# A nanobody against a bacterial SCP2 domain

A methionine sits on a helical face of the target, a bacterial SCP2 domain-containing protein, among other nonpolar side chains and positively charged lysines and arginine. The binder is a nanobody, numbered sequentially along its chain.

Target: MALSFPSLEWVEEFKRQINSSEGYKKAGATWTAGPVALIISAKPEIGLNEDWGIWLDLHQGICRDAKRVSFEEAQKAPFCITGGYARWKQVIKKELGPVKGMMQGKLRLKGDLPTIVRYIKASQELVECTTRIETKFLDE

Starting binder: EVQLQASGGGLVQAGGSLRLSCAASRSLDSFIWLGWYRQAPGKQRELVASILEGIITNYPDSVKGRFAISRDNAENTVYLQMNSLKPEDTAVYYCNTIDYDGRQFWGQGTQVTVSS

Structure prediction before any mutation:
């Protein structure tokens, strides 16, 4: 059964995929820089009536928790990445690399970009994890 | 191991220009990130210019329009052209690279001093 992006079910499956990924476990093994928050900006015309935040408690190759958070809560993470629905859809479809998106202004990063770049393989593995989720997009 | 050798620093009058060079011990195409940082006394090290994937450049507002990062793949060298220099630009400048495995490398610092 396809899971809507975003949804609580999608976030729980994302956590499951991260924690079953040998690629992420290896690439993220040294990550101790704290949680990463992802914000999907509101787009009422497709039914996304408020900003939708995803909190990923990443630590040493493991996602210890994944949950929905408000925009305000997401801003407390040491790394917070914000983008429109279409941009996140591009990331999930592997049409936009998240680091490239941050450099081009297509995604907005609150946090230390060079630290994210040092973990480029981990970011690529997280994207791979999203491709393993059977996803239904709100605008299709 | 990657060796990075930065040079070109010195003393310059306000309004002047300098070009810093950073020679790398392997092909620049092996790096996803090429960067220049600076650190003034008592301040944190700050990014002043970067190239991602050999193409995408970025600058903080404090230097945008005055500094330009570039590279010469044949010489494995990264440059920082610094124009319209201000006393506030006085710092030790460091070059930095990150490869596609996420390994980070730093050059020795080169001192830039801008006199008023």
């Amino acid at each position: 059964m396809a899971l809507s992006f975003p949804s609580l079910e999608w976030v729980e499956e994302f956590k499951r995929q991260i924690n079953s990924s040998e690629g992420y476990k290896k690439a993220g093994a040294t990550w101790t820089a704290g949680p990463v928050a992802l914000i999907i900006s509101a787009k009422p015309e497709i039914g996304l009536n408020e900003d939708w935040g995803i909190w990923l408690d990443l630590h040493q190759g493991i996602c210890r928790d994944a949950k929905r958070v408000s925009f305000e809560e997401a801003q407390k993470a040491p790394f917070c990445i914000t983008g429109g629905y279409a941009r996140w859809k591009q990331v999930i479809k592997k049409e936009l690399g998240p680091v490239k998106g941050m450099m081009q202004g297509k995604l907005r990063l609150k946090g230390d970009l060079p630290t994210i770049v040092r973990y480029i393989k981990a970011s690529q593995e997280l994207v791979e994890c999203t491709t393993r989720i059977e996803t239904k997009f709100l605008d299709e | 191991e990657v060796q990075l050798q930065a040079s070109g620093g010195g003393l310059v009058q306000a309004g002047g220009s300098l070009r810093l060079s950073c020679a790398a011990s392997r092909s620049l195409d092996s790096f996803i990130w090429l960067g220049w940082y600076r650190q003034a006394p008592g301040k944190q090290r700050e990014l002043v210019a970067s190239i991602l994937e050999g193409i995408i450049t970025n600058y903080p507002d404090s230097v945008k329009g005055r500094f330009a990062i570039s590279r010469d793949n044949a010489e494995n060298t990264v440059y920082l052209q610094m124009n319209s220099l201000k006393p506030e630009d006085t710092a030790v400048y460091y070059c930095n690279t990150i490869d596609y495995d996420g390994r980070q490398f730093w050059g020795q610092g080169t001192q830039v001093t801008v006199s008023s």

All structures and outcomes here are computed, not measured. Each design is compared with the working design, the best so far, which is initially the starting binder.

## Around the target's M103

Q: What happens when the binder takes I56→R and G102→H?

A: I56, in CDR2, rests against the target's K100 and M103, while G102, in CDR3, grazes the target's R118. The pair is predicted to be deleterious and is dropped. No reliable complex emerges. Arginine may be repelled by K100, though either edit could be responsible.

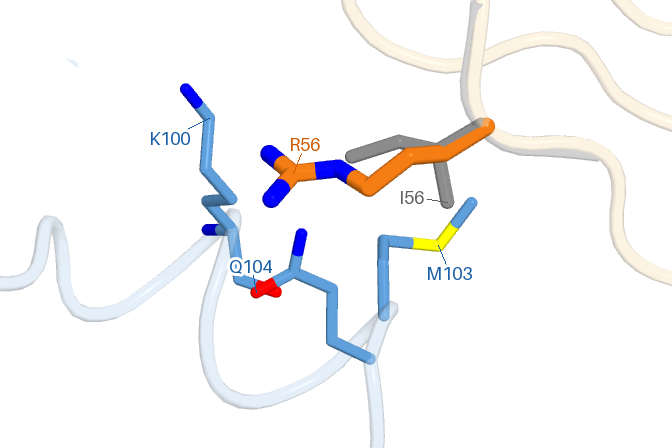
I56→R overlaid on the working design's pose, with the old side chain gray, the new one orange and target K100, M103 and Q104 blue. Dashes in these pictures mark polar contacts in a single prediction; the text counts only contacts that most of the models share.

Q: What does F31→L do in CDR1?

A: The binder's F31 has no consistent contact with the target. The edit is predicted to be neutral and is not kept. Leucine makes no lasting contact either, which probably explains the indifference.

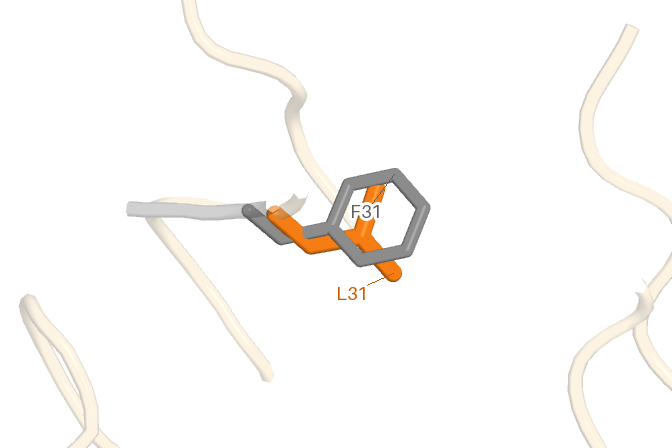
F31→L, with no target residue near enough to draw.

Q: How do two tryptophans, N58→W and I98→W, fare?

A: The binder's N58 brushes the target's M103, and its I98 lies against the target's V117 and R118. Predicted affinity decreases, so neither edit stays. The model cannot place this binder with confidence, perhaps because one or both large rings crowd the interface.

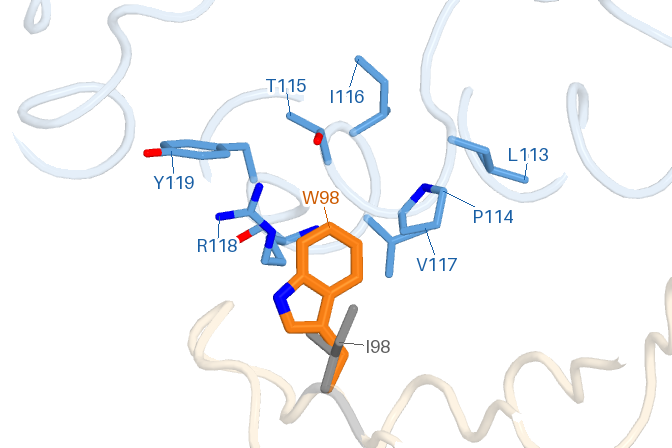
I98→W overlaid on the working design's pose, near target V117 and R118.

Q: What about W33→E with S50→G?

A: The binder's W33 covers the target's L113, P114 and V117, and its S50 only skims the target's M103. This design is less likely to bind, by the model, and is set aside. Its placement is uncertain. Trading a broad ring for a charge on a nonpolar patch is a plausible cause, though glycine may also loosen the neighbouring strand.

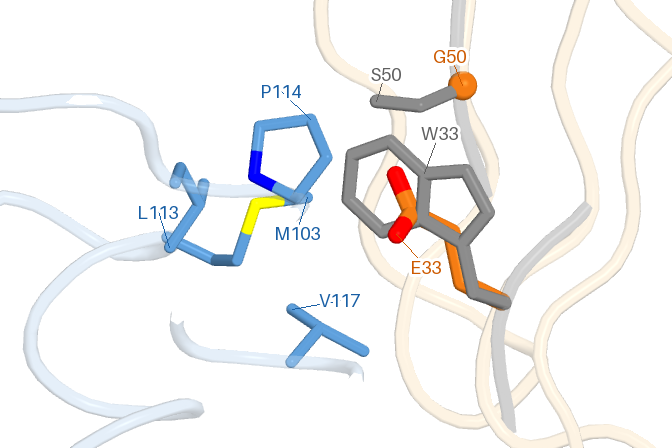
W33→E and S50→G overlaid on the working design's pose, with target M103, L113, P114 and V117.

## The CDR2 loop

Q: What follows when F31→L is paired with L52→F?

A: The binder's F31 lacks a stable contact, while its L52 touches the target's V99 and M103. Predicted affinity increases, and both edits enter the working design. L31 still stays clear, but F52 reaches the target's K100 and V117 as well as V99 and M103. Since F31→L alone changes little, the gain probably comes from the larger ring filling this nonpolar surface.

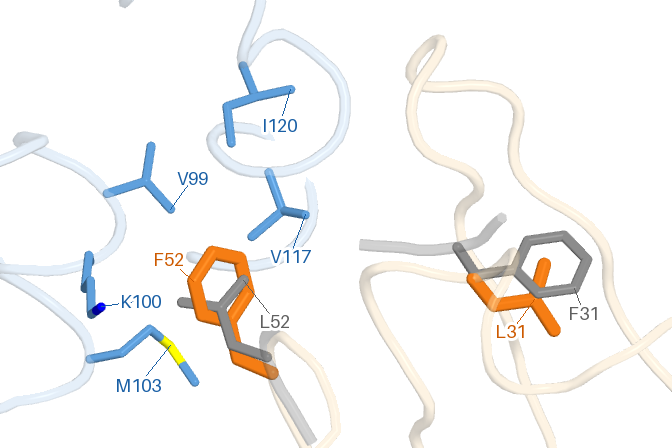
L52→F and F31→L, with target V99, K100, M103, V117 and I120.

Q: What is the effect of S50→R and E53→M?

A: The binder's S50 just reaches the target's M103. Its E53, which forms a salt bridge with the target's K100 in the starting complex, now only grazes that lysine. The edits are predicted to diminish binding sharply and are discarded. No dependable pose appears. Adding a bulky positive residue while removing a negative one may suit this positively charged site poorly.

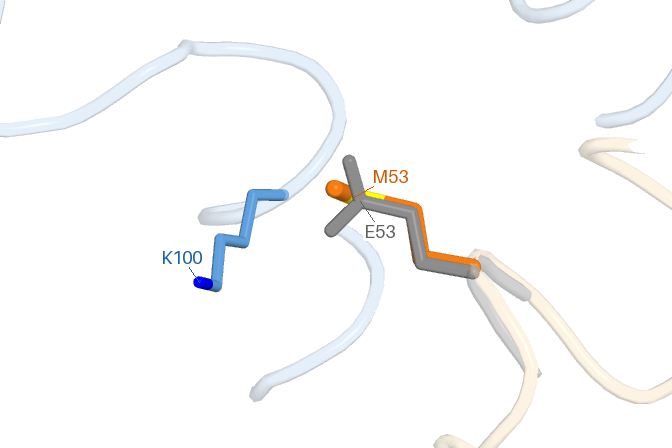
E53→M overlaid on the working design's pose, beside target K100.

Q: How does F52→D compare?

A: The binder's F52 nestles against the target's V99, K100, M103 and V117. Aspartate is predicted to be strongly deleterious, so F52 stays. The model settles on no clear arrangement. Despite the nearby lysine, a short, charged side chain probably cannot replace the ring's packing and is costly to bury.

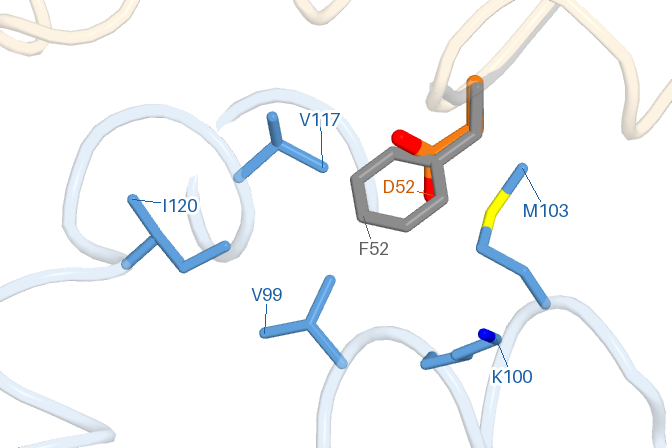
F52→D overlaid on the working design's pose, among target V99, K100, M103, V117 and I120.

Q: And F52→H?

A: This exchanges the ring on the target's V99, K100, M103 and V117 for a smaller, more polar one. Predicted affinity decreases, and the edit is dropped. The binder docks differently, with H52 touching the target's L109 and hydrogen bonding to its backbone. Histidine apparently offers too little nonpolar surface to hold the original position.

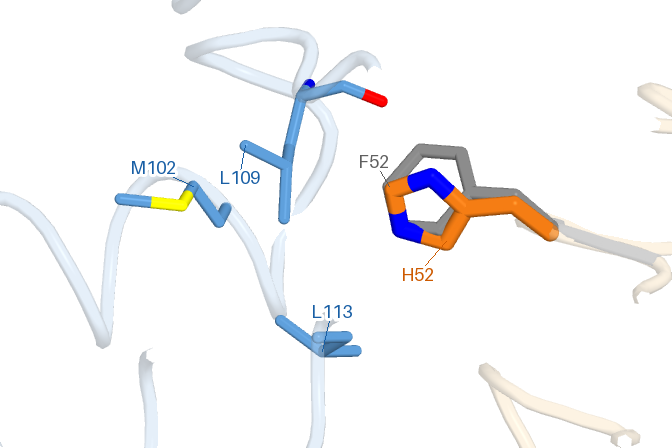
F52→H near target M102, L109 and L113, with the previous binder overlaid on this design's pose.

## CDR3 and CDR2 across the two helices

Q: What comes of S50→I with Q104→Y?

A: The binder's S50 lightly touches the target's M103, and the binder's Q104 leans on the target's R118. The design is much less likely to bind, by the model, and is abandoned. It has no trustworthy placement. Both replacements are bulkier and might obstruct a close fit, but their effects cannot be separated.

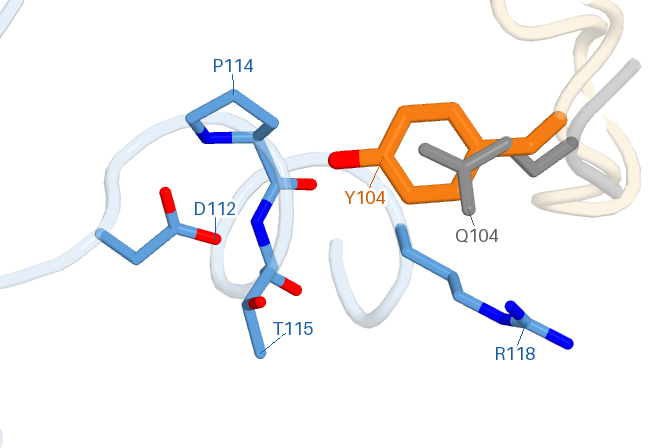
Binder Q104→Y near target D112, P114, T115 and R118.

Q: How do two leucines, F52→L and I98→L, perform?

A: The binder's F52 spans the target's V99, K100, M103 and V117, while its I98 meets V117 and R118. Predicted affinity decreases steeply, and the working design stands. No convincing complex forms in the model. Losing the ring is a likely cause, though leucine's different branching at 98 could also matter.

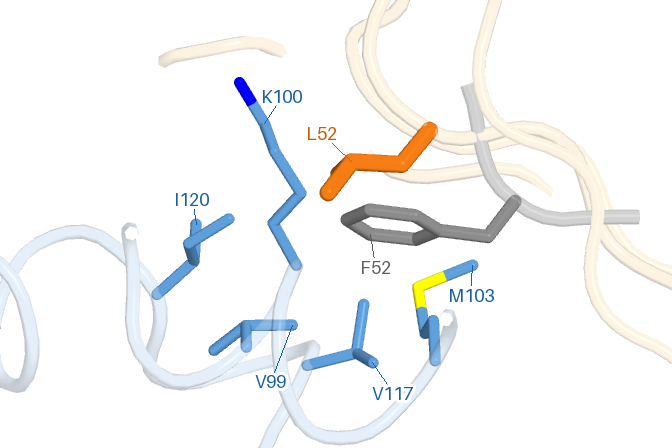
F52→L with target V99, K100, M103, V117 and I120.

Q: What do two acidic residues, I56→D and Q104→E, bring?

A: The binder's I56 now lies on the target's M103 and Q104, and the binder's own Q104 rests on the target's R118. The pair is predicted to boost binding greatly and joins the working design. D56 keeps those contacts and adds a hydrogen bond to the target's Q104, while E104 stays against R118 and forms a salt bridge with it. The binder's N58 also settles onto M103 as W33 leaves that residue. Negative charges plausibly complement this site, though neither edit can take sole credit.

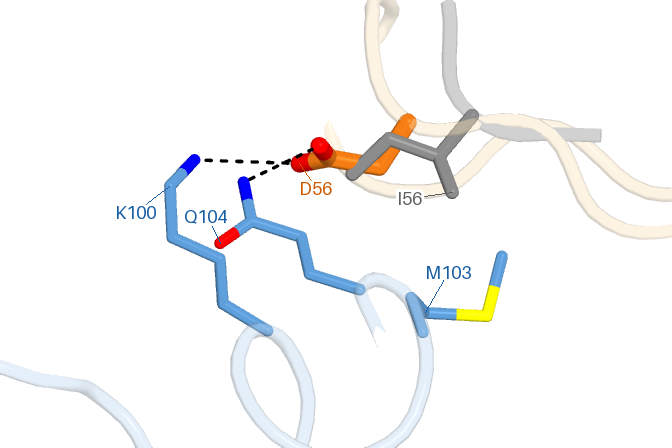
I56→D beside target K100, M103 and Q104.

Q: With those acids in place, what does F52→L do alone?

A: The binder's F52 still contacts the target's V99, K100, M103 and V117. The edit is predicted to be strongly deleterious and is rejected. The binder's position becomes uncertain. Although leucine is the starting residue, this design seems to depend on the ring's broader packing, even with the added charges.

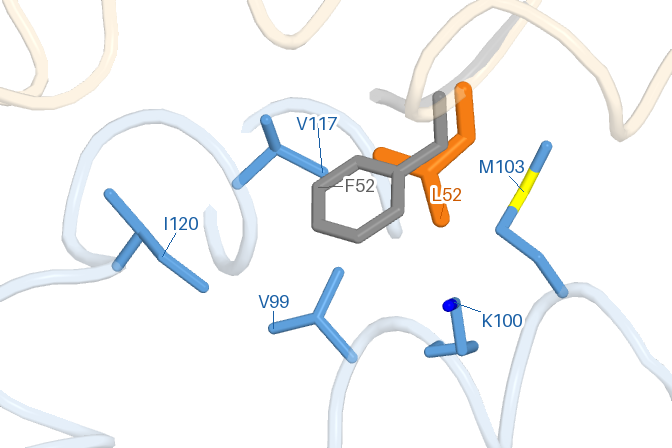
The single edit F52→L, with target V99, K100, M103, V117 and I120.

Q: What changes with E104→W?

A: The binder's E104 lies against the target's R118 and pairs with its charge. Predicted affinity decreases markedly, so E104 remains. Tryptophan touches the target's L113 instead, and the binder shifts. Its W33 moves from the target's L113 and P114 to M103 and Q104, its I32 leaves I120, and its D56 meets K100. The lost salt bridge and displaced packing probably both contribute.

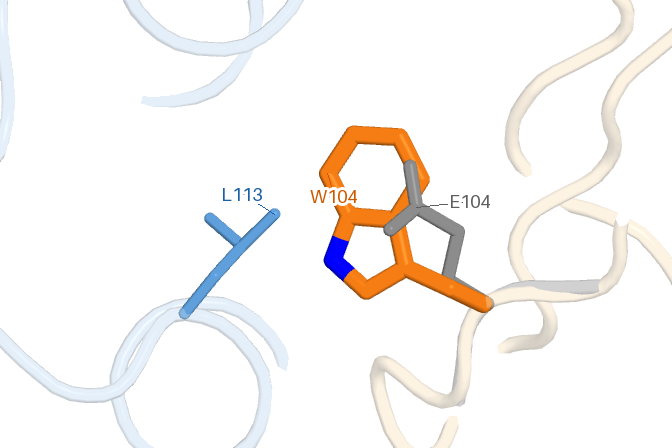
E104→W beside target L113, with the previous binder overlaid on this design's pose.

## The surface around the target's K100 and M103

Q: How does N58→K fare?

A: The binder's N58 sits against the target's M103. Lysine is predicted to be beneficial and is carried forward. It touches the same methionine, so the contacts do not explain the gain. Its longer carbon chain may simply fit better there.

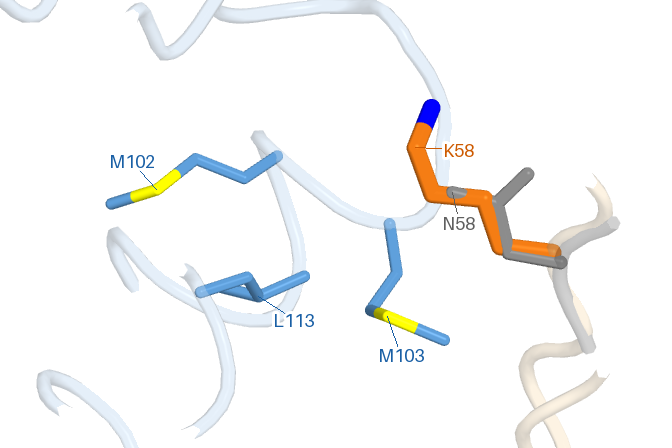
N58→K near target M102, M103 and L113.

Q: What results from S50→D with D56→N?

A: The binder's S50 skims the target's M103. Its D56 touches the target's M103 and Q104, hydrogen bonds to the latter and now forms a salt bridge with K100. The pair is predicted to diminish binding severely and is dropped. No reliable docking emerges. Asparagine cannot keep the salt bridge, and aspartate at 50 puts a charge near methionine; either could be costly.

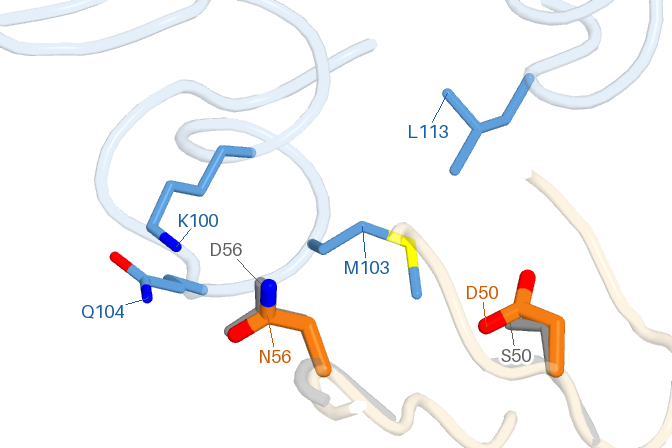
D56→N and S50→D overlaid on the working design's pose, with target K100, M103, Q104 and L113.

Q: What about F52→Y with Y100→H?

A: The binder's F52 now rests on the target's V99, K100, M103 and I120, while the binder's Y100 grazes the target's I120 and K121. Predicted affinity is essentially unchanged, and the edits are not adopted. Y52 keeps the ring's contacts except I120, and H100 remains as peripheral as tyrosine. Preserving a large ring at 52 probably preserves most of the fit.

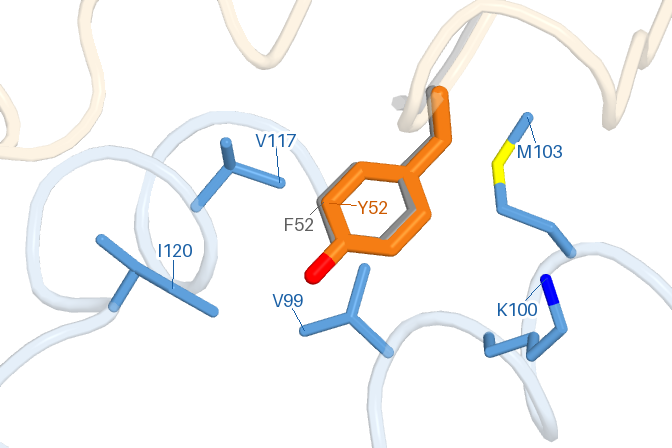
F52→Y with target V99, K100, M103, V117 and I120.

## The whole interface

The best design carries F31→L, L52→F, I56→D, N58→K and Q104→E. Its modelled interface is confident, and it is far more likely to bind than the starting nanobody, by the model.

Final binder: EVQLQASGGGLVQAGGSLRLSCAASRSLDSLIWLGWYRQAPGKQRELVASIFEGIDTKYPDSVKGRFAISRDNAENTVYLQMNSLKPEDTAVYYCNTIDYDGREFWGQGTQVTVSS

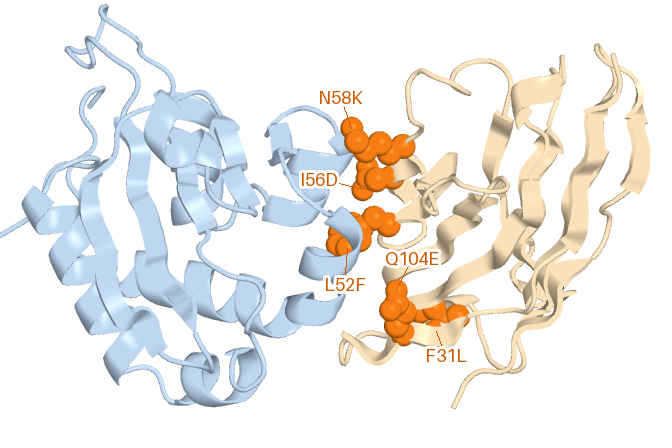
The final complex, with the target pale blue, the binder pale orange and side chains that differ from the start as orange spheres.

The predictions favor a nonpolar centre bordered by acidic residues. Binder position 52 needs a large aromatic ring against the target's V99, K100 and M103: phenylalanine, or possibly tyrosine, rather than leucine, histidine or aspartate. Further packing comes from binder I32 on target I120, W33 on L113, P114 and V117, framework Y37 on P114, and I98 on V117 and R118. Lysine is preferred to asparagine at binder position 58, beside the target's M103.

At the edges, the model favors binder D56 facing target K100 and Q104, and binder E104 facing R118, while the unedited D101 pairs with the target's K121. It disfavors tryptophan at binder position 104. Replacing the binder's W33, S50 or I98 also calls for caution: every design that does so is predicted to bind less well, though each carries another edit too.